Q: What is the target?

A: It is a DUF3572 domain-containing protein from Pararhodobacter oceanensis, possibly just one domain of it. The site is mostly helical, with a hydrophobic patch bordered by charged side chains.

Q: The target sequence is MSPISMSRAAAEEFAALVLSWLTEDHARIGGFLAWSGLAPEELRAGLAEGTLLPAVLDYLTLDEAMLLEACQDLDYPPETPMTARQSLPGGEIIHWT

The starting binder, an 87-residue minibinder, is NKEELKELLKKIFEKYKDILKEIRKWIKKNPNRSKKLLAAVIIALKAIIFIDEVEEGEVTEEREEEIMEEMEELEEEFQEIVEEVEQ

How do they meet?

A: The binder's second helix lays Leu38, Val41, Leu45 and Ile49 across a target surface that includes Ala16, Leu19, Ile29 and Leu33. Its first helix faces the target's Leu17, Glu24 and Leu74. Every structure and outcome here comes from computation, with no experiment behind it.

Q: What does changing the binder's Lys17 to Leu do?

A: It is predicted to be harmless, and the parent sequence, the best design so far, stays. Lysine only grazes the target's Glu24. Leucine sits closer, but a hydrocarbon has little to offer an acidic group.

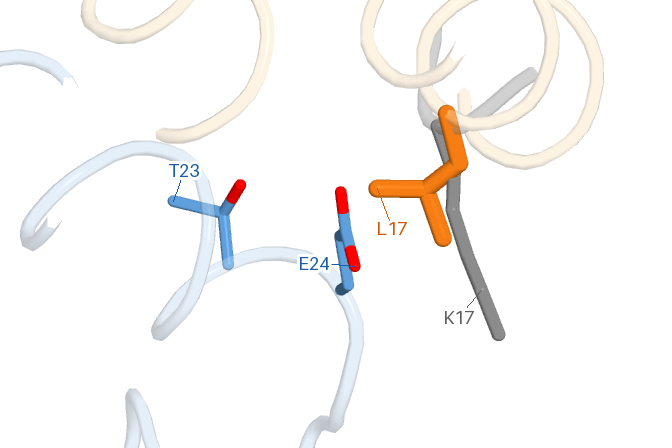
Lys17 to Leu near the target's Thr23 and Glu24, with the old side chain gray, the new one orange and target residues blue. Here and below, any dashes link polar atoms that lie close in one sampled model; the text counts only contacts that most of the models share.

Q: And Pro31 to Val?

A: Computed binding holds steady, so proline stays. Both residues merely brush the target's Glu13 from a binder loop.

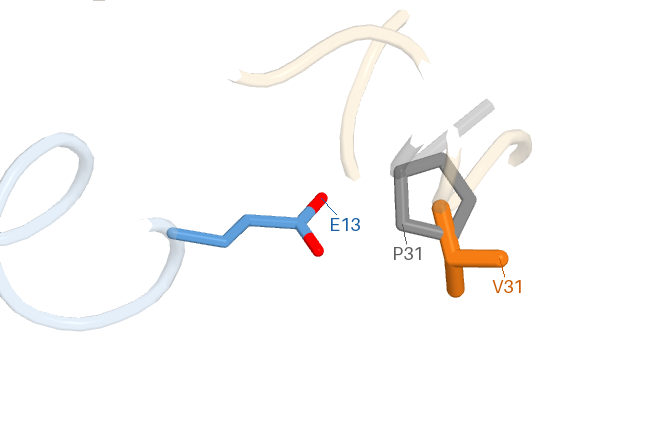
Pro31 to Val beside the target's Glu13.

Q: What about Arg24 to Phe, Lys28 to Leu and Lys46 to Leu together?

A: Computed binding goes down, and the set is dropped. The binder loses a salt bridge from Arg24 to the target's Glu24, and a hydrogen bond from Lys28 to the backbone of the target's Leu74. Hydrophobic replacements can make neither. That may explain the loss, but the new complex is too uncertain to single out a substitution.

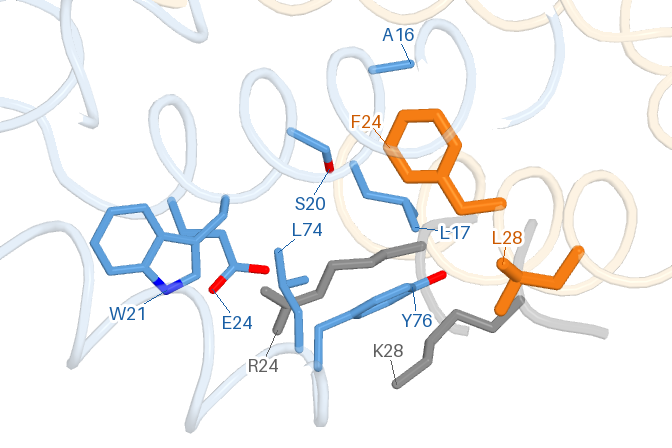
Arg24 to Phe and Lys28 to Leu near the target's Leu17, Glu24, Leu74 and Tyr76.

Q: How do Pro31 to Lys, Leu38 to Ile and Leu45 to Pro fare?

A: They are predicted to destabilize the complex and are discarded. In the parent sequence, Leu45 nestles among the target's Leu19, Ile29, Leu33 and Leu43. Proline is shorter and disrupts helices, making it a plausible cause, though the other substitutions may contribute and no reliable placement emerges.

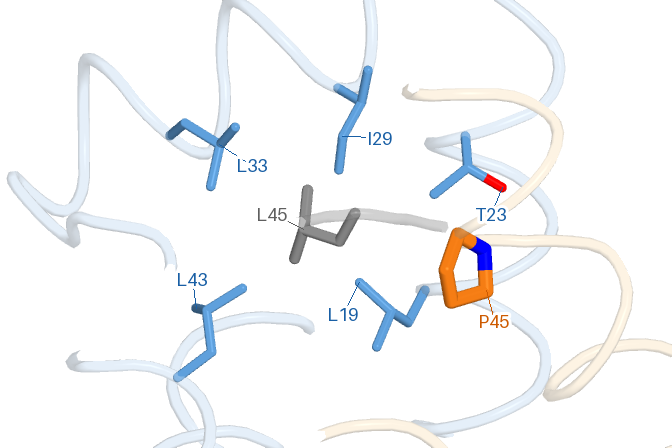
Leu45 to Pro among the target's Leu19, Thr23, Ile29, Leu33 and Leu43.

Q: Suppose Leu20 goes to Met, Val41 to Leu and Phe50 to Met.

A: Computed binding is about the same, and the parent sequence stands. Met20 rests against the target's Thr23 and Leu41 reaches the target's Ala16, while Met50 gives up phenylalanine's contact with the target's Pro40. These shifts may cancel, or each may matter little.

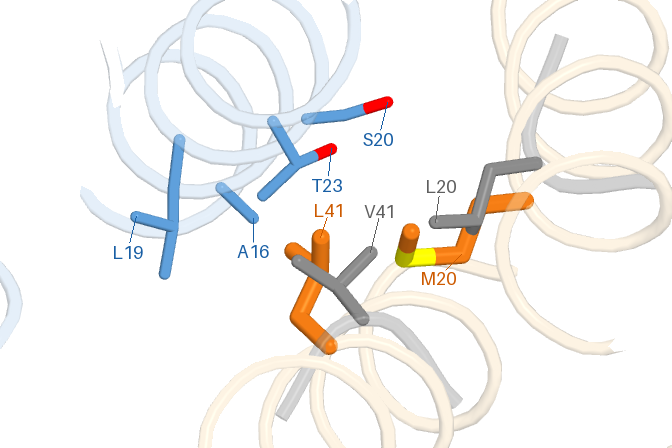
Val41 to Leu and Leu20 to Met near the target's Ala16, Leu19, Ser20 and Thr23.

Q: What happens with Ile27 to Asp?

A: Computed binding goes up, and this becomes the parent sequence. Isoleucine lies against the target's Leu17, whereas aspartate has no lasting target contact, so local contacts do not explain the gain. The binder may settle differently: its Arg33 now forms a salt bridge with the target's Glu13 and its Leu37 meets the target's Ala16, although some other contacts go.

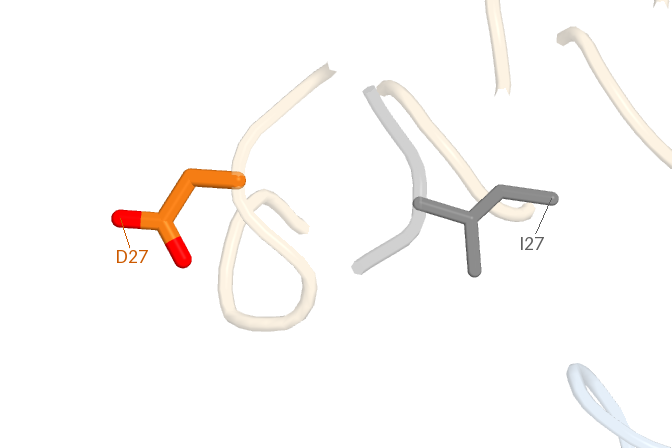
Ile27 to Asp, with the old binder laid onto the new pose and no target residue near enough to draw.

Q: What of Arg24 to Phe, Ser34 to Lys and Ala44 to Tyr?

A: The combination is predicted to be very harmful and is left behind. In this parent sequence, Arg24 and Ser34 touch the target only lightly, and Ala44 has no consistent contact. The larger side chains at 34 and 44 might crowd the interface, but without a trustworthy modelled arrangement the cause remains open.

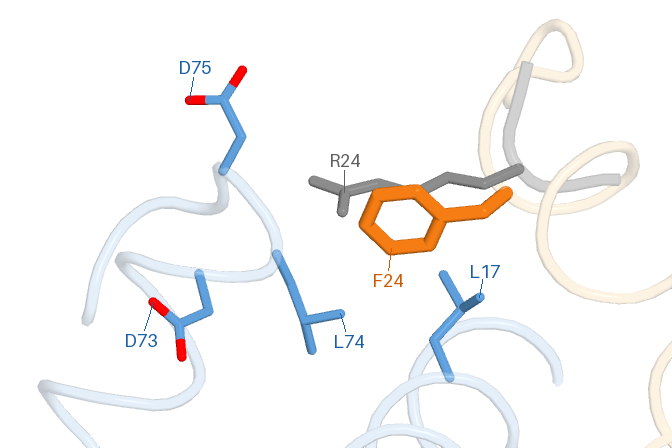
Arg24 to Phe near the target's Leu17, Asp73, Leu74 and Asp75.

Q: And Arg24 to Tyr, Leu38 to Phe and Asp52 to Phe?

A: Computed binding goes down sharply, so none is kept. The binder's Leu38 fits among the target's Ala16, Leu47 and Leu53, where a rigid ring may be too bulky. However, three aromatic residues arrive at once, and their positions against the target are unresolved.

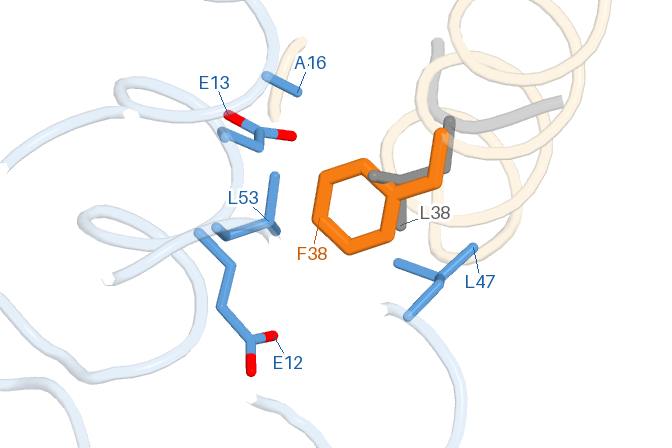
Leu38 to Phe near the target's Glu13, Ala16, Leu47 and Leu53.

Q: What does Ile48 to Ala do?

A: The prediction is essentially unchanged, and isoleucine stays. Alanine gives up contacts with the target's Thr23 and Ile29, while the binder's Arg24 regains the target's Leu17. A large side chain at 48 seems dispensable.

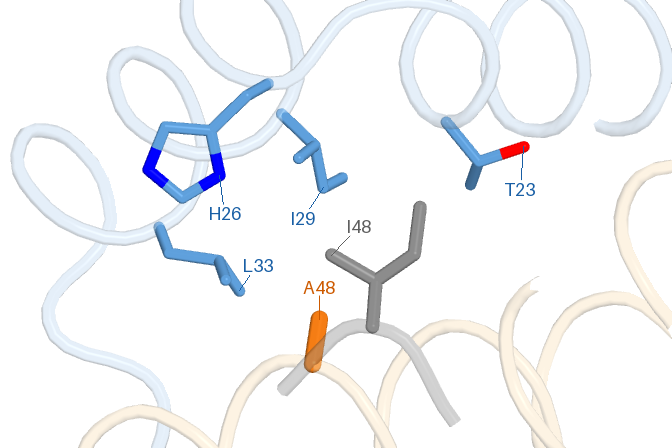
Ile48 to Ala near the target's Thr23, His26, Ile29 and Leu33.

Q: How about Leu37 to Asn?

A: This is predicted to be harmless, though it is not adopted. Leucine lies against the target's Ala16 and Leu17. Asparagine, similar in size, instead hydrogen-bonds to the backbone of that Ala16, which may make up for the lost hydrophobic contact.

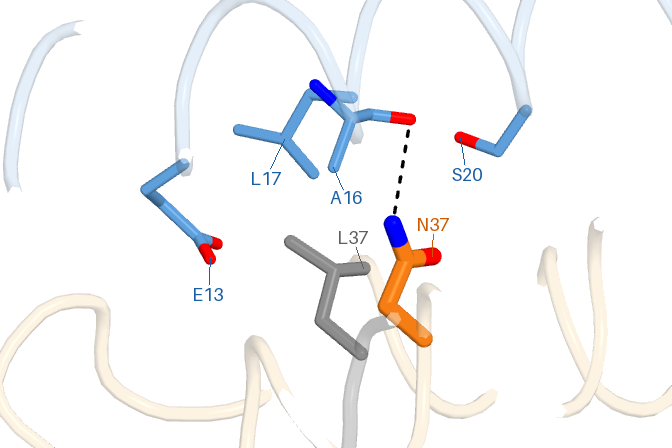
Leu37 to Asn near the target's Glu13, Ala16, Leu17 and Ser20.

Q: What follows from Leu37 to Phe, Ile48 to Arg and Glu77 to Asp?

A: They are predicted to destabilize the complex greatly, and the parent sequence remains. Phenylalanine adds bulk near the target's Ala16, arginine brings charge toward the target's Ile29, and aspartate shortens a side chain that forms a salt bridge with the target's Arg44. Any could hurt, and the modelled complex is too doubtful to say which.

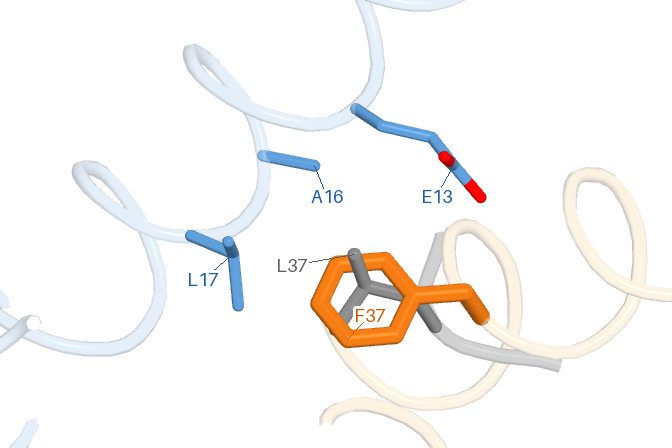
Leu37 to Phe near the target's Glu13, Ala16 and Leu17.

Q: And Leu37 to His by itself?

A: Computed binding goes down, so leucine stays. Histidine touches the target's Leu17 and hydrogen-bonds to its Ser20, but loses its Ala16. Both leucine and asparagine engage that alanine, which suggests the fit there matters more than simply adding a hydrogen bond.

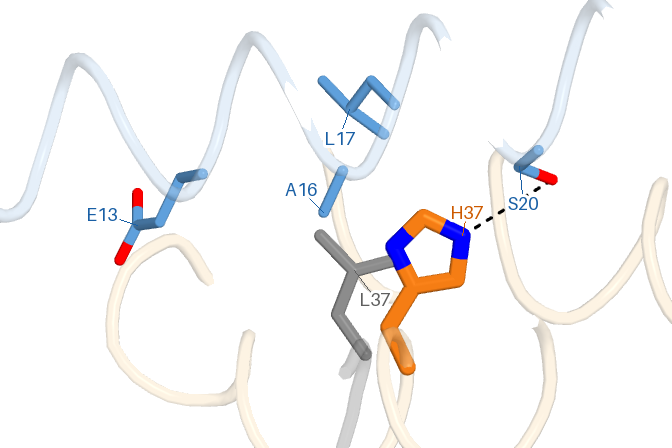
Leu37 to His near the target's Glu13, Ala16, Leu17 and Ser20.

Q: What about Phe13 to Tyr?

A: It is predicted to be helpful and enters the parent sequence. Phenylalanine leans on the target's Thr23, while tyrosine, with its added hydroxyl, hydrogen-bonds to that residue's backbone. The binder's Lys17 and Arg24 also pick up the target's Glu24 and Leu17, respectively, so the benefit may be spread along the helix.

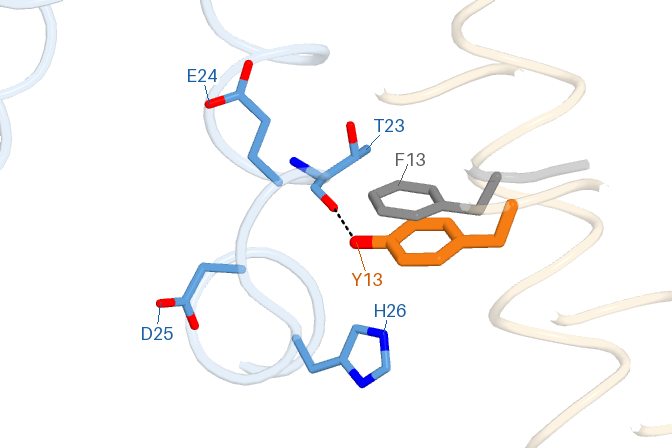
Phe13 to Tyr near the target's Thr23, Glu24, Asp25 and His26.

Q: Suppose Tyr13 goes to Phe, Ser34 to Asn and Val41 to Thr.

A: The set is predicted to be harmful and is not kept. Phe13 loses the hydrogen bond, and the more polar Thr41 keeps the target's Leu19 but loses its Ser20. Asn34 moves closer to the target's Glu13. Undoing the helpful tyrosine probably contributes, though the other effects cannot be separated.

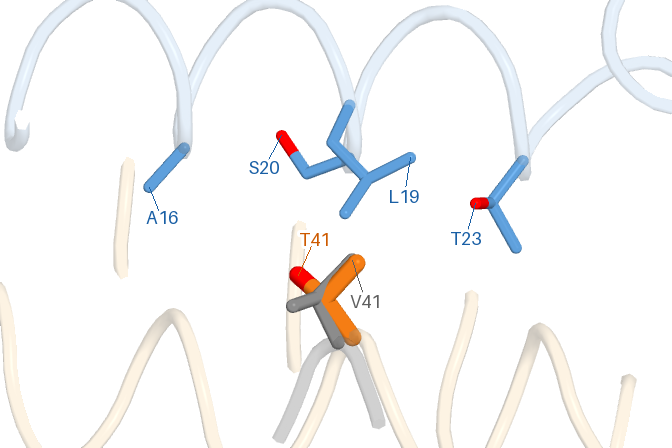
Val41 to Thr near the target's Ala16, Leu19, Ser20 and Thr23.

Q: What does Tyr13 to Arg do?

A: Computed binding hardly moves, and tyrosine is retained. Arginine makes no persistent target contact, so the hydrogen bond to the target's Thr23 appears not to be essential. Attraction to the target's nearby Glu24 and Asp25 might compensate, but the contacts do not show it.

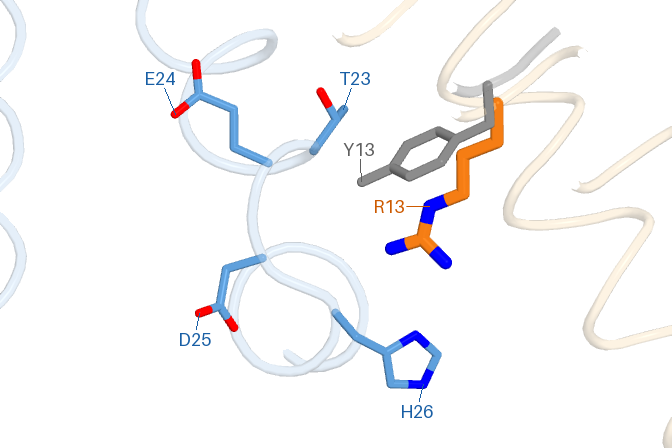
Tyr13 to Arg near the target's Thr23, Glu24, Asp25 and His26.

Q: And Lys21 to Arg?

A: The predicted effect is neutral, leaving the parent sequence as it is. Lysine already rests against the target's Glu24, and arginine forms a salt bridge with it. Both are positive, and a salt bridge open to water often adds little.

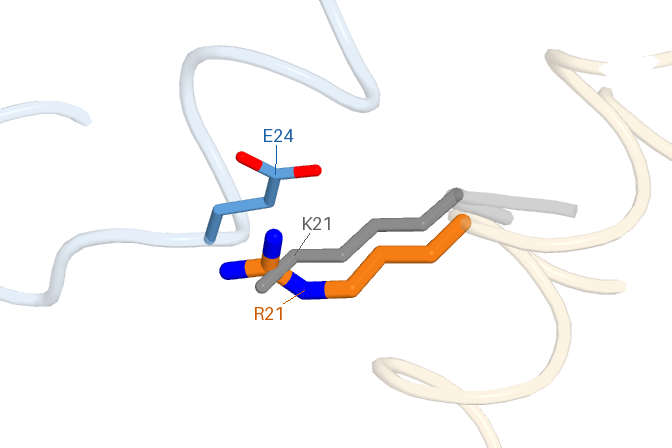
Lys21 to Arg beside the target's Glu24.

Q: How does Leu37 to Ser fare?

A: Computed binding goes down a long way, and leucine is kept. Serine loses the target's Ala16 and Leu17, and new contacts elsewhere do not compensate. Since asparagine is tolerated, short reach is a likelier problem than polarity.

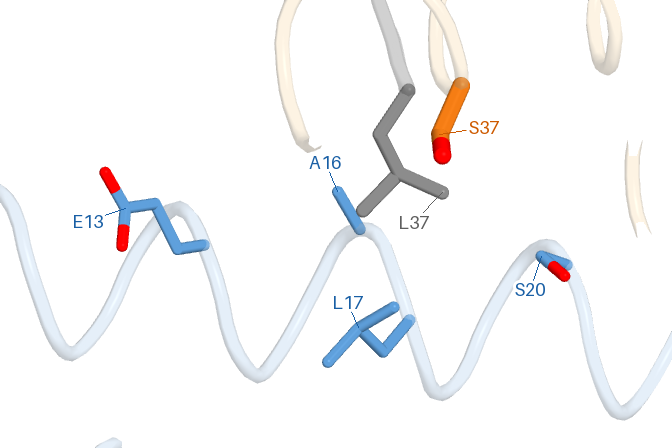
Leu37 to Ser near the target's Glu13, Ala16, Leu17 and Ser20.

Q: What about Asp27 to Val, Ile42 to Arg and Lys46 to Glu?

A: Together they are predicted to stabilize the complex, and all join the parent sequence. Glu46 forms a salt bridge with the target's Arg44, which lysine would tend to repel. Arg42 lies along the target's Leu47, which isoleucine only skims, and Val27 lightly touches the target's Glu13 and Leu17. The charge reversal is an appealing explanation, but no design isolates it.

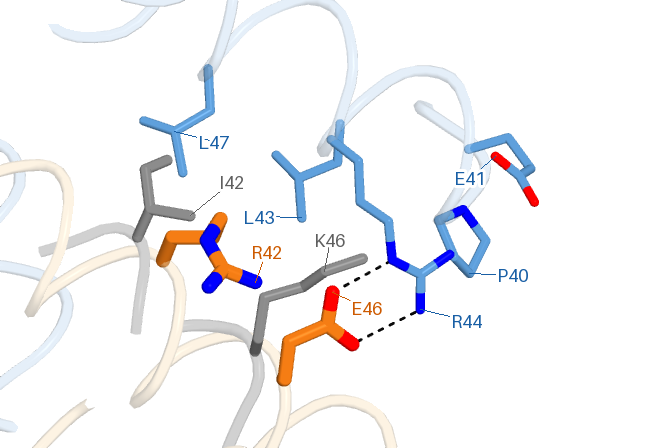
Lys46 to Glu and Ile42 to Arg near the target's Pro40, Leu43, Arg44 and Leu47.

Q: Which design is best overall?

A: That last one, with a confidently modelled interface and computed binding far above the start. Its net substitutions are Phe13 to Tyr, Ile27 to Val, Ile42 to Arg and Lys46 to Glu.

Its sequence is NKEELKELLKKIYEKYKDILKEIRKWVKKNPNRSKKLLAAVRIALEAIIFIDEVEEGEVTEEREEEIMEEMEELEEEFQEIVEEVEQ

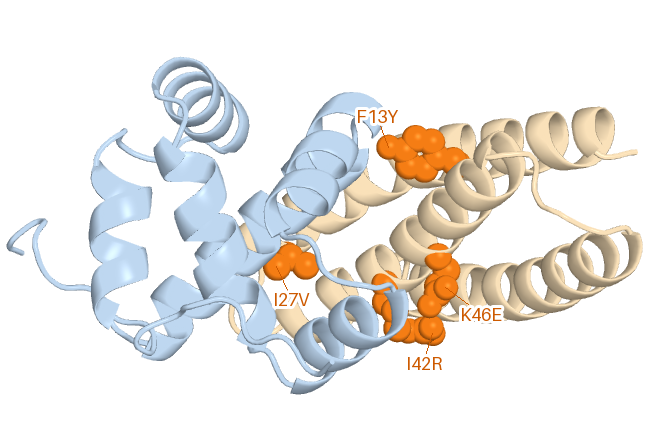
The final complex, with the target pale blue, the binder pale orange and side chains that differ from the start as orange spheres.

Q: What does this target want from a binder?

A: The predictions favor a helix of moderately sized hydrophobic residues, with the binder's Leu37, Leu38, Val41, Leu45 and Ile49 covering the target's Ala16, Leu17, Leu19, Ile29, Pro40 and Leu53. Position 37 has the clearest preference: leucine or asparagine, which both engage the target's Ala16, over histidine and especially serine. Position 48 tolerates alanine.

Around that patch, they favor polar partners. Position 13 does better with tyrosine than phenylalanine, and arginine serves about equally. In the best design, Arg24 and Lys28 pair with the target's Glu24 and Asp75, and Glu46 with the target's Arg44.

The predictions discourage aromatic residues at 24, 37 and 38, proline at 45 and arginine at 48, though each of these warnings rests on substitutions made in combination.